The target is the UPF0728 protein C10orf53 homolog from Gnathostomata: MPQAALVTIRYGPYESCGVVDHRTSRLQGLQAMLEANGHHCILEQFLDWNMVEIIVKGESVFTCKITDLDFGGDGKLDPICKAAVKAVNDAY

The starting antibody Fv, with heavy chain (HC) and light chain (LC) each numbered sequentially: VH: EVQLVQSGAEVKKPGSSVKVSCKASGGNFRYSLVSWVRQAPGQGLEWMGGIVVIADPTNYAQKFQGRVTITADESTSTAYMELSSLRSEDTAVYYCARRAIEDEEPAEYSWGQGTLVTVSS VL: NFMLTQPHSVSESPGKTVTISCTRSSGKVGSHPVYWYQQRPGSAPTTVIYQGIERASGVPDRFSGSIDSSSNSASLTISGLKTEDEADYYCQSSDNNIINMVFGGGTKLTVL

The predicted pose of the binder on its target:
Amino acid sequence: MPQAALVTIRYGPYESCGVVDHRTSRLQGLQAMLEANGHHCILEQFLDWNMVEIIVKGESVFTCKITDLDFGGDGKLDPICKAAVKAVNDAY
Amino acid sequence: EVQLVQSGAEVKKPGSSVKVSCKASGGNFRYSLVSWVRQAPGQGLEWMGGIVVIADPTNYAQKFQGRVTITADESTSTAYMELSSLRSEDTAVYYCARRAIEDEEPAEYSWGQGTLVTVSS
Amino acid sequence: NFMLTQPHSVSESPGKTVTISCTRSSGKVGSHPVYWYQQRPGSAPTTVIYQGIERASGVPDRFSGSIDSSSNSASLTISGLKTEDEADYYCQSSDNNIINMVFGGGTKLTVL
Repeated sequence: MPQAALVTIRYGPYESCGVVDHRTSRLQGLQAMLEANGHHCILEQFLDWNMVEIIVKGESVFTCKITDLDFGGDGKLDPICKAAVKAVNDAY
Repeated sequence: EVQLVQSGAEVKKPGSSVKVSCKASGGNFRYSLVSWVRQAPGQGLEWMGGIVVIADPTNYAQKFQGRVTITADESTSTAYMELSSLRSEDTAVYYCARRAIEDEEPAEYSWGQGTLVTVSS
Repeated sequence: NFMLTQPHSVSESPGKTVTISCTRSSGKVGSHPVYWYQQRPGSAPTTVIYQGIERASGVPDRFSGSIDSSSNSASLTISGLKTEDEADYYCQSSDNNIINMVFGGGTKLTVL
């Protein structure tokens, strides 16, 4: 069994089509990439506008803008998802 | 809807240990954060510690470090809190509380009914 | 390492509105989930608000949560007060470790 690692993904709201809300569709690739690398992802909303923050062992290891992430998919071709996975792996 | 049922009240002597159970139904126990919170008579809520069931990480409040052990059993959907070296000031109602750690379920806490532990000589 | 500060007690008449504050001593209040719990005498707590603003299942819409970044505080607002709202109210938040819980000292709401 691969050793599970707990990764918290904090995400803020952003505006789309005139509506401000917390949305997870742009997080799908990031989640898929982290889970493919043996990590368990927890999603947690916060109020930091348009932000994604990744927490490992209580420490912030990566941030990006949520609107810079690609919609859906497995994240394999998204350079931000690759950078996020490297940052998480380097923290373990 | 998640429901938490705790074990019954206990009367204990100083220096002994108590282990309180918290059986969950509904929700997905594997993807749970289970927290233990106590309340002494006339006092506020005091966090003792918690566990994320899937990866089994725990953390404890400094006040209880070394005296408290929190565990979970996925096969029975039950979390446990054991407090050792009991003192009279440990007399309190002990609650479990659970929230989901996956986004398909609302992250609201459900609370158990509480377990009164009385420590008297 | 932080504290949450609540008033010790508040009171208001039925039908009126009350606001209970919860001030965070360090770190941004909006960067961590805020919970509000109601506890009636002799009963277990129940969740009223989660993630600062979301009402828990079955909670009437006269209960609302808010975050004020300028004062670094969360608030629980109860409009149309009913005598059944008389209870202790606790706020709770966390830090970067989601397992951690920090509770406010609690606020006793009296409905006169």

All structures and outcomes here are predicted by a model rather than measured, and real binding may differ.

The first variant makes the swap LC P33L in CDR-L1, where the proline rests against target E44. It is predicted to bind more tightly and becomes the reference, the design on which further swaps are made and judged. The leucine lies against target Q45, F46 and L47, while LC S31 loses a hydrogen bond to target D48. Covering this largely nonpolar patch probably outweighs that loss.

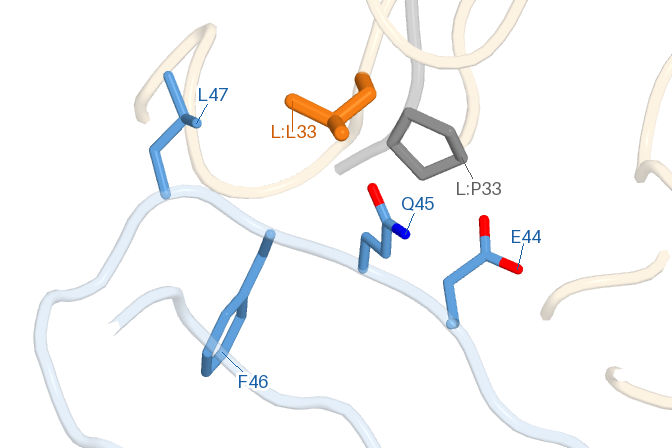
LC P33L beside target E44, Q45, F46 and L47, with the old side chain gray, the new one orange and the target blue. These views use one predicted model apiece and draw its polar contacts as dashes; the text follows the consensus of the predictions, so the two can differ.

LC L33K puts a positive charge in place of the leucine that touches target Q45, F46 and L47. The modelled interaction gets weaker. Lysine forms a salt bridge with target E44 and the LC S31 bond to target D48 returns, but framework residue LC I67 leaves target L47. The polar gains apparently do not repay the lost packing.

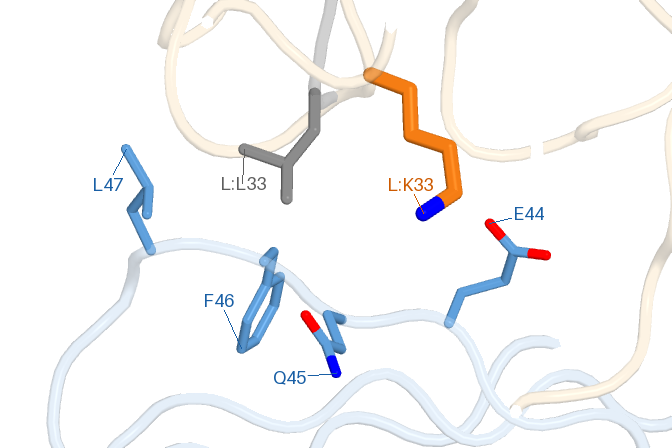
LC L33K with target E44, Q45, F46 and L47.

The next variant pairs LC L33F, on the same patch, with LC N97Y in CDR-L3, where asparagine only grazes target G58. The modelled interface deteriorates sharply. Tyrosine settles against target G58, and phenylalanine keeps target Q45 and F46, but neither it nor LC I67 reaches target L47. HC D103 also loses its packing against target L43. The larger rings may disturb the fit, though their separate effects are unresolved here.

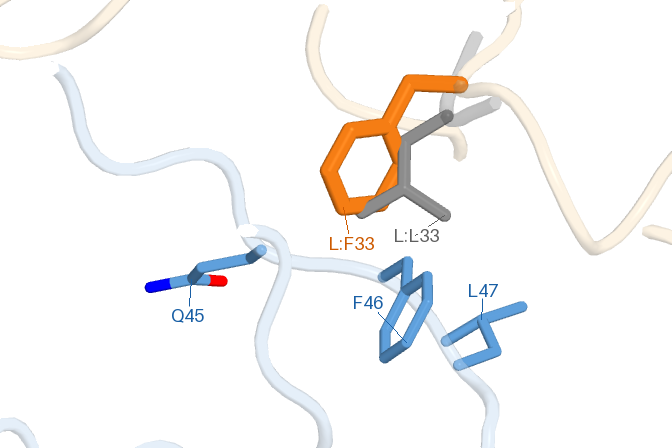
LC L33F with target Q45, F46 and L47.

In CDR-L3, LC I98R replaces an isoleucine that lies against target I42 and E44. This swap is predicted to impair binding severely. The model finds no reliable binding arrangement, so new contacts cannot be read. Although target E44 offers an opposite charge, the site probably needs a compact nonpolar side chain.

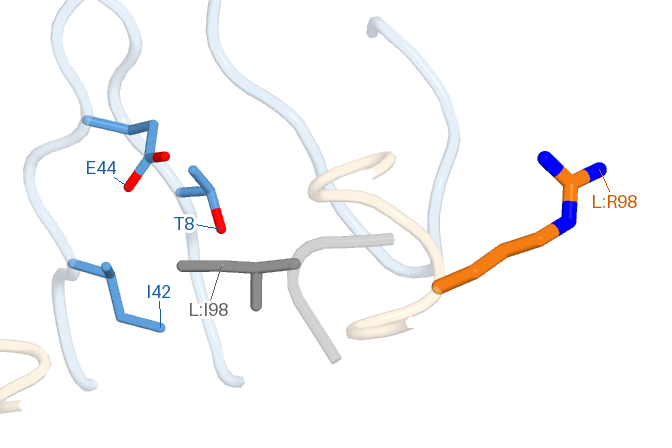
LC I98R laid onto the reference's pose, near target T8, I42 and E44.

LC G30A and LC S31F change neighbors in CDR-L1 that both use their backbones: the glycine hydrogen-bonds to the backbone of target L47, and the serine to target R10. Together they are computed to be highly unfavorable. The complex is too uncertain to interpret. Added bulk may unsettle the loop, but neither swap can be singled out.

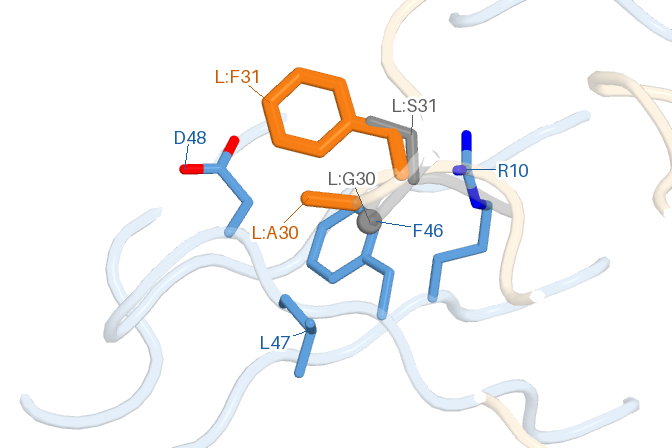
LC G30A and LC S31F with target R10, F46, L47 and D48.

Another CDR-L1 variant combines LC K28R and LC G30R. The lysine has no consistent partner, while the glycine makes its backbone bond to target L47. The modelled interaction gets stronger, and both arginines join the reference. LC R28 forms a salt bridge with target D48. LC R30 keeps the backbone bond and adds packing and further hydrogen bonding to target L47, so glycine is not required here. Elsewhere, HC I101 gains a backbone bond with target L43. A firmer hold on the target loop likely explains the gain, with the credit belonging to the pair.

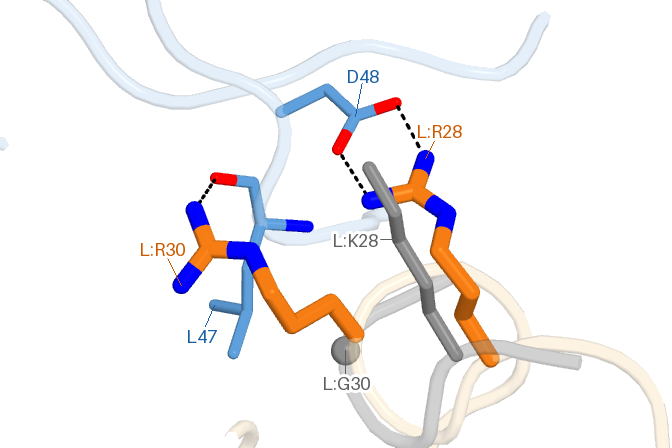
LC K28R and LC G30R with target L47 and D48.

LC S31F now comes alone, replacing the serine whose backbone bonds to target R10. The variant is predicted to bind more weakly. That bond survives and the ring leans on target D48, but the LC R28 salt bridge disappears, as does the contact of LC I67 with target L47. The ring plausibly denies the aspartate a better partner.

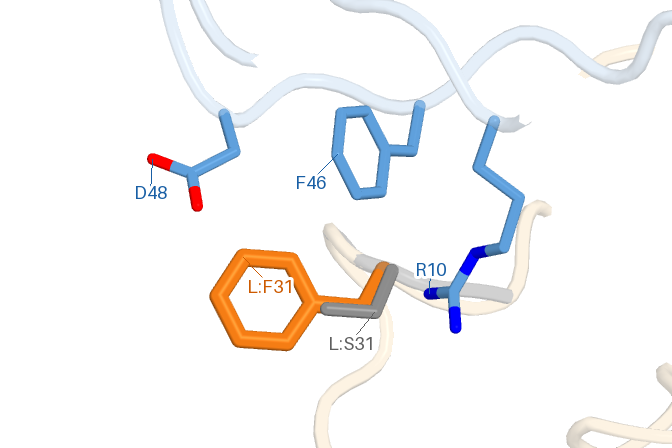
LC S31F with target R10, F46 and D48.

With LC L33Y, an aromatic ring bearing a hydroxyl replaces the leucine on target Q45, F46 and L47. Predicted binding is much weaker. Tyrosine touches target Q45 and L47 but misses F46. In CDR-H3, HC I101 loses its backbone bond to target L43, and HC D103 loses its hydrogen bond to target T24 and its packing on L43. A local misfit seems to spread to the other chain.

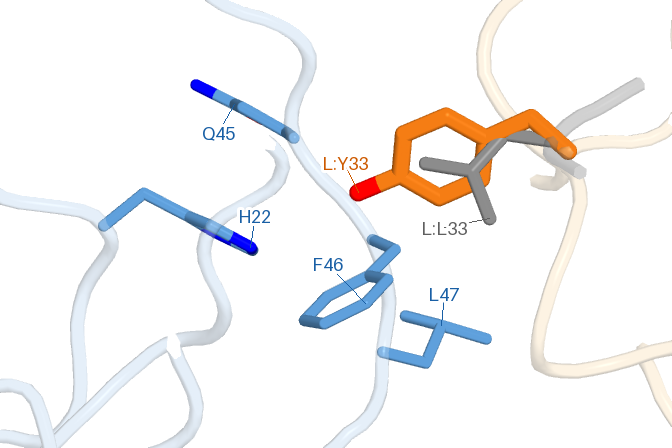
LC L33Y with target H22, Q45, F46 and L47.

HC V52I enlarges a CDR-H2 valine that touches target L6 and I42, while LC L33D replaces the leucine on target Q45, F46 and L47. The combination is computed to be strongly unfavorable, and the model cannot place the antibody with confidence. A carboxylate on a nonpolar patch near target E44 is a plausible cause, but the HC swap may contribute.

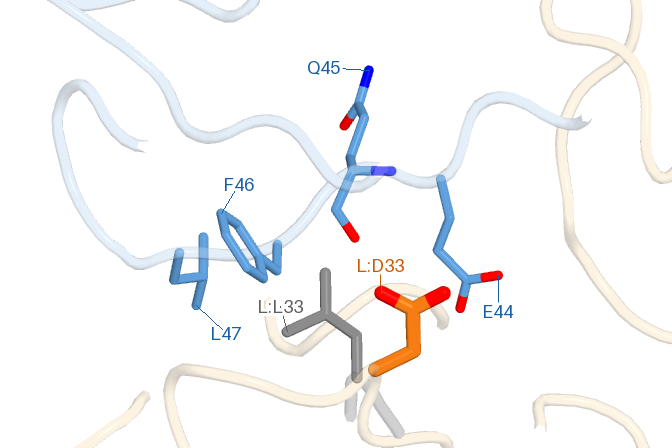
LC L33D with target E44, Q45, F46 and L47.

Next, HC D103N accompanies LC S31E. The aspartate hydrogen-bonds to target T24 and lies against T24 and L43, and the serine's backbone bonds to target R10. The modelled interface deteriorates. Asparagine keeps the old contacts and adds a hydrogen bond to target Y11, but the glutamate sits near the like charge of target D48, and HC I101 loses its backbone bond to target L43. Repulsion, the lost bond or both may be responsible.

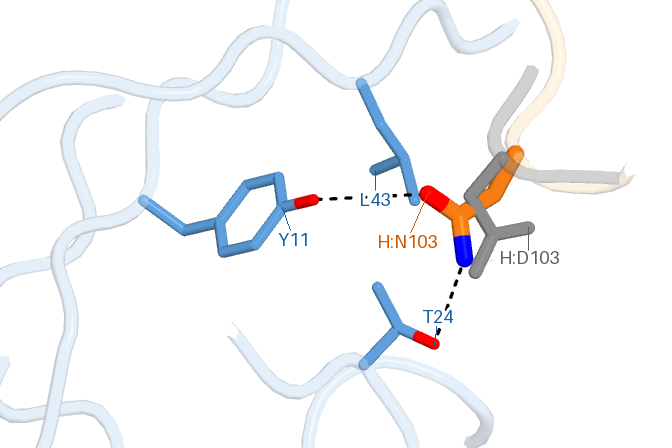
HC D103N with target Y11, T24 and L43.

LC S31L and LC Q51L put leucines in place of the serine at target R10 and a CDR-L2 glutamine resting on target Q45. The pair is predicted to impair binding. LC L31 keeps the backbone bond and reaches target F46 and D48, but LC L51 scarcely meets target Q45, and LC I67 leaves target L47. The added packing apparently fails to cover these losses, whichever swap causes the decline.

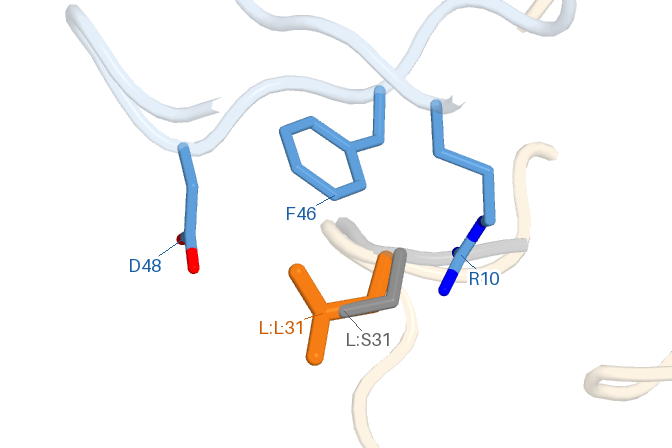
LC S31L with target R10, F46 and D48.

LC L33V shortens the side chain that spans target Q45, F46 and L47 while keeping it nonpolar. The modelled interaction gets far weaker. Like the original proline, valine touches only target E44. Among the shifts elsewhere, HC V52 leaves target I42, HC A55 leaves target H40, and HC I101 loses its bond to target L43. Valine is probably too short to reach the patch.

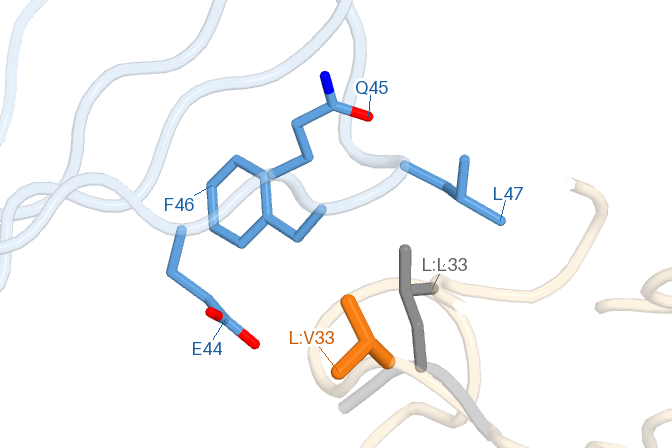
LC L33V with target E44, Q45, F46 and L47.

LC Q51H and LC I98K alter the glutamine on target Q45 and the isoleucine on target I42 and E44. This variant is predicted to bind much more weakly, and no dependable complex emerges. The resemblance to LC I98R suggests that a long, positive side chain is unwelcome there, although the histidine's part is unknown.

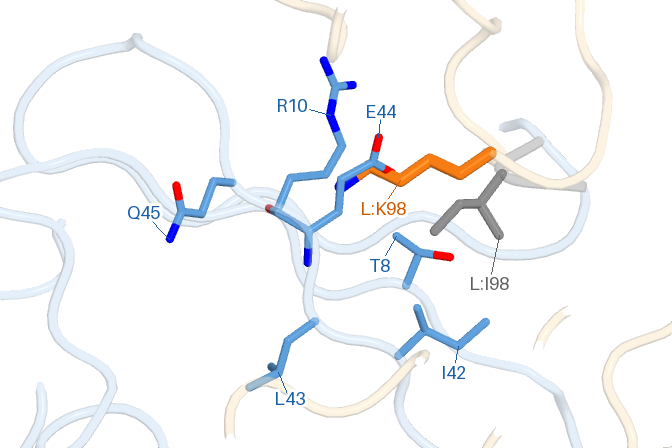
LC I98K laid onto the reference's pose, near target T8, R10 and I42 through Q45.

HC D103L exchanges the aspartate on target T24 and L43 for a nonpolar residue of similar shape. The swap is computed to be unfavorable. Leucine still touches both but cannot hydrogen-bond to target T24. The backbone bonds from HC I101 to target L43 and from LC S31 to target R10 also go, although LC H32 gains a bond to that arginine. The aspartate's polar tip may help position CDR-H3.

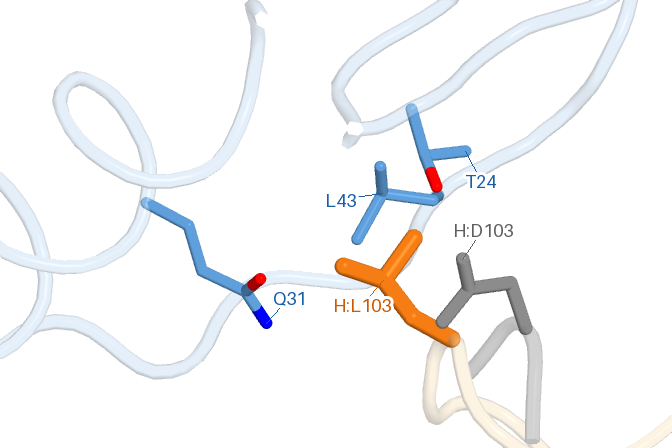
HC D103L with target T24, Q31 and L43.

HC I101V trims an isoleucine that rests on target I42 and pairs its backbone with target L43. The modelled interface improves, making this the new reference. Valine keeps both interactions. Elsewhere, LC S31 and LC H32 gain hydrogen bonds to target R10 as LC N96 loses its own, LC L33 leaves target Q45, and LC I67 leaves target L47. The smaller residue may let the antibody settle differently, but these mixed changes do not clearly explain the gain.

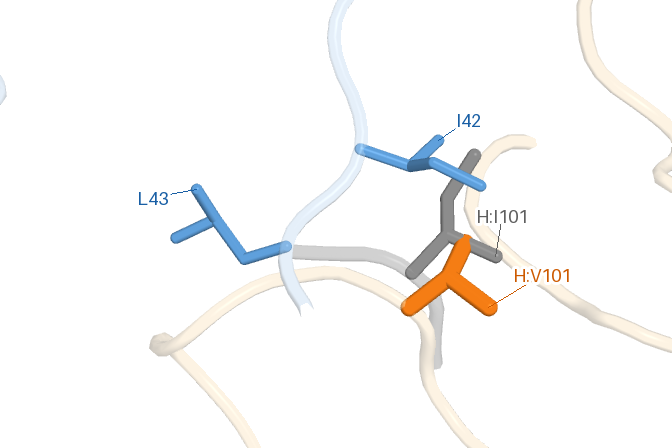
HC I101V with target I42 and L43.

LC L33F, this time alone, replaces a leucine that now touches target F46 and L47. It is predicted to impair binding greatly. The ring contacts target Q45, F46 and L47, and HC R99 gains a salt bridge with target E44. However, LC R30 loses its backbone pairing with target L47, and LC S31 loses a hydrogen bond to target R10. The ring probably wedges CDR-L1 out of position, so touching more residues need not mean a better fit.

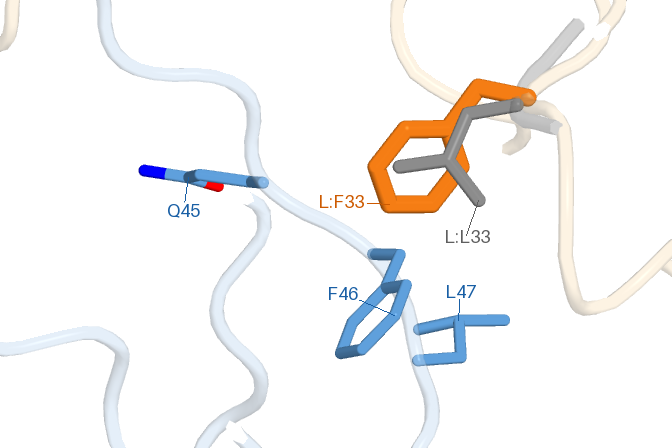
LC L33F with target Q45, F46 and L47.

The best design overall carries LC K28R, LC G30R, LC P33L and HC I101V. Its interface is modelled with confidence, and it is predicted to bind far more tightly than the start.

Its sequence: VH: EVQLVQSGAEVKKPGSSVKVSCKASGGNFRYSLVSWVRQAPGQGLEWMGGIVVIADPTNYAQKFQGRVTITADESTSTAYMELSSLRSEDTAVYYCARRAVEDEEPAEYSWGQGTLVTVSS VL: NFMLTQPHSVSESPGKTVTISCTRSSGRVRSHLVYWYQQRPGSAPTTVIYQGIERASGVPDRFSGSIDSSSNSASLTISGLKTEDEADYYCQSSDNNIINMVFGGGTKLTVL

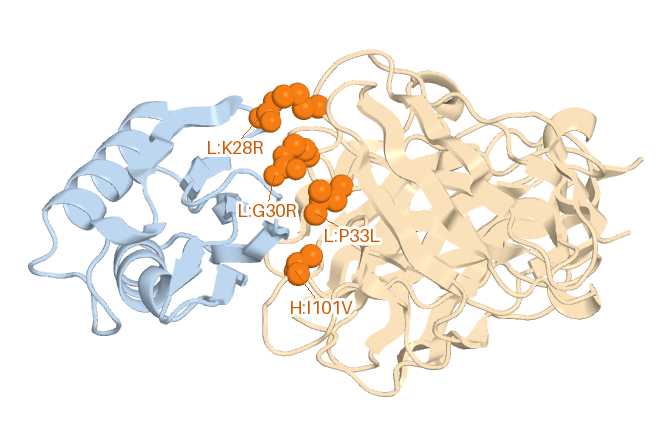
The whole final complex, with the target pale blue, the binder pale orange and side chains that differ from the start as orange spheres.

The predictions favor a binder that holds both the target strand around I42 and L43 and the following loop from F46 to D48. On the loop, LC position 33 wants leucine, apparently for its shape as much as its hydrophobicity: proline, valine, lysine, phenylalanine and tyrosine all fare worse. Arginines at LC 28 and 30 are favored as a pair, supplying a salt bridge to target D48 and hydrogen bonds to the backbone of target L47. A small serine at LC 31 works with LC H32 to engage target R10.

Along the strand, the predictions favor compact nonpolar residues against target I42, namely valine at HC 101 and isoleucine at LC 98, with HC 101 also pairing its backbone with target L43. They retain aspartate at HC 103 for target T24 and glutamine at LC 51 for target Q45, although the glutamine is never varied alone. Nonpolar CDR-H2 residues cover target L6 and H40, and LC N96 meets target I55 and G58. The changes to avoid are bulk or negative charge at LC 31, positive charge at LC 98, and extra side-chain contacts that come at the cost of backbone hydrogen bonds.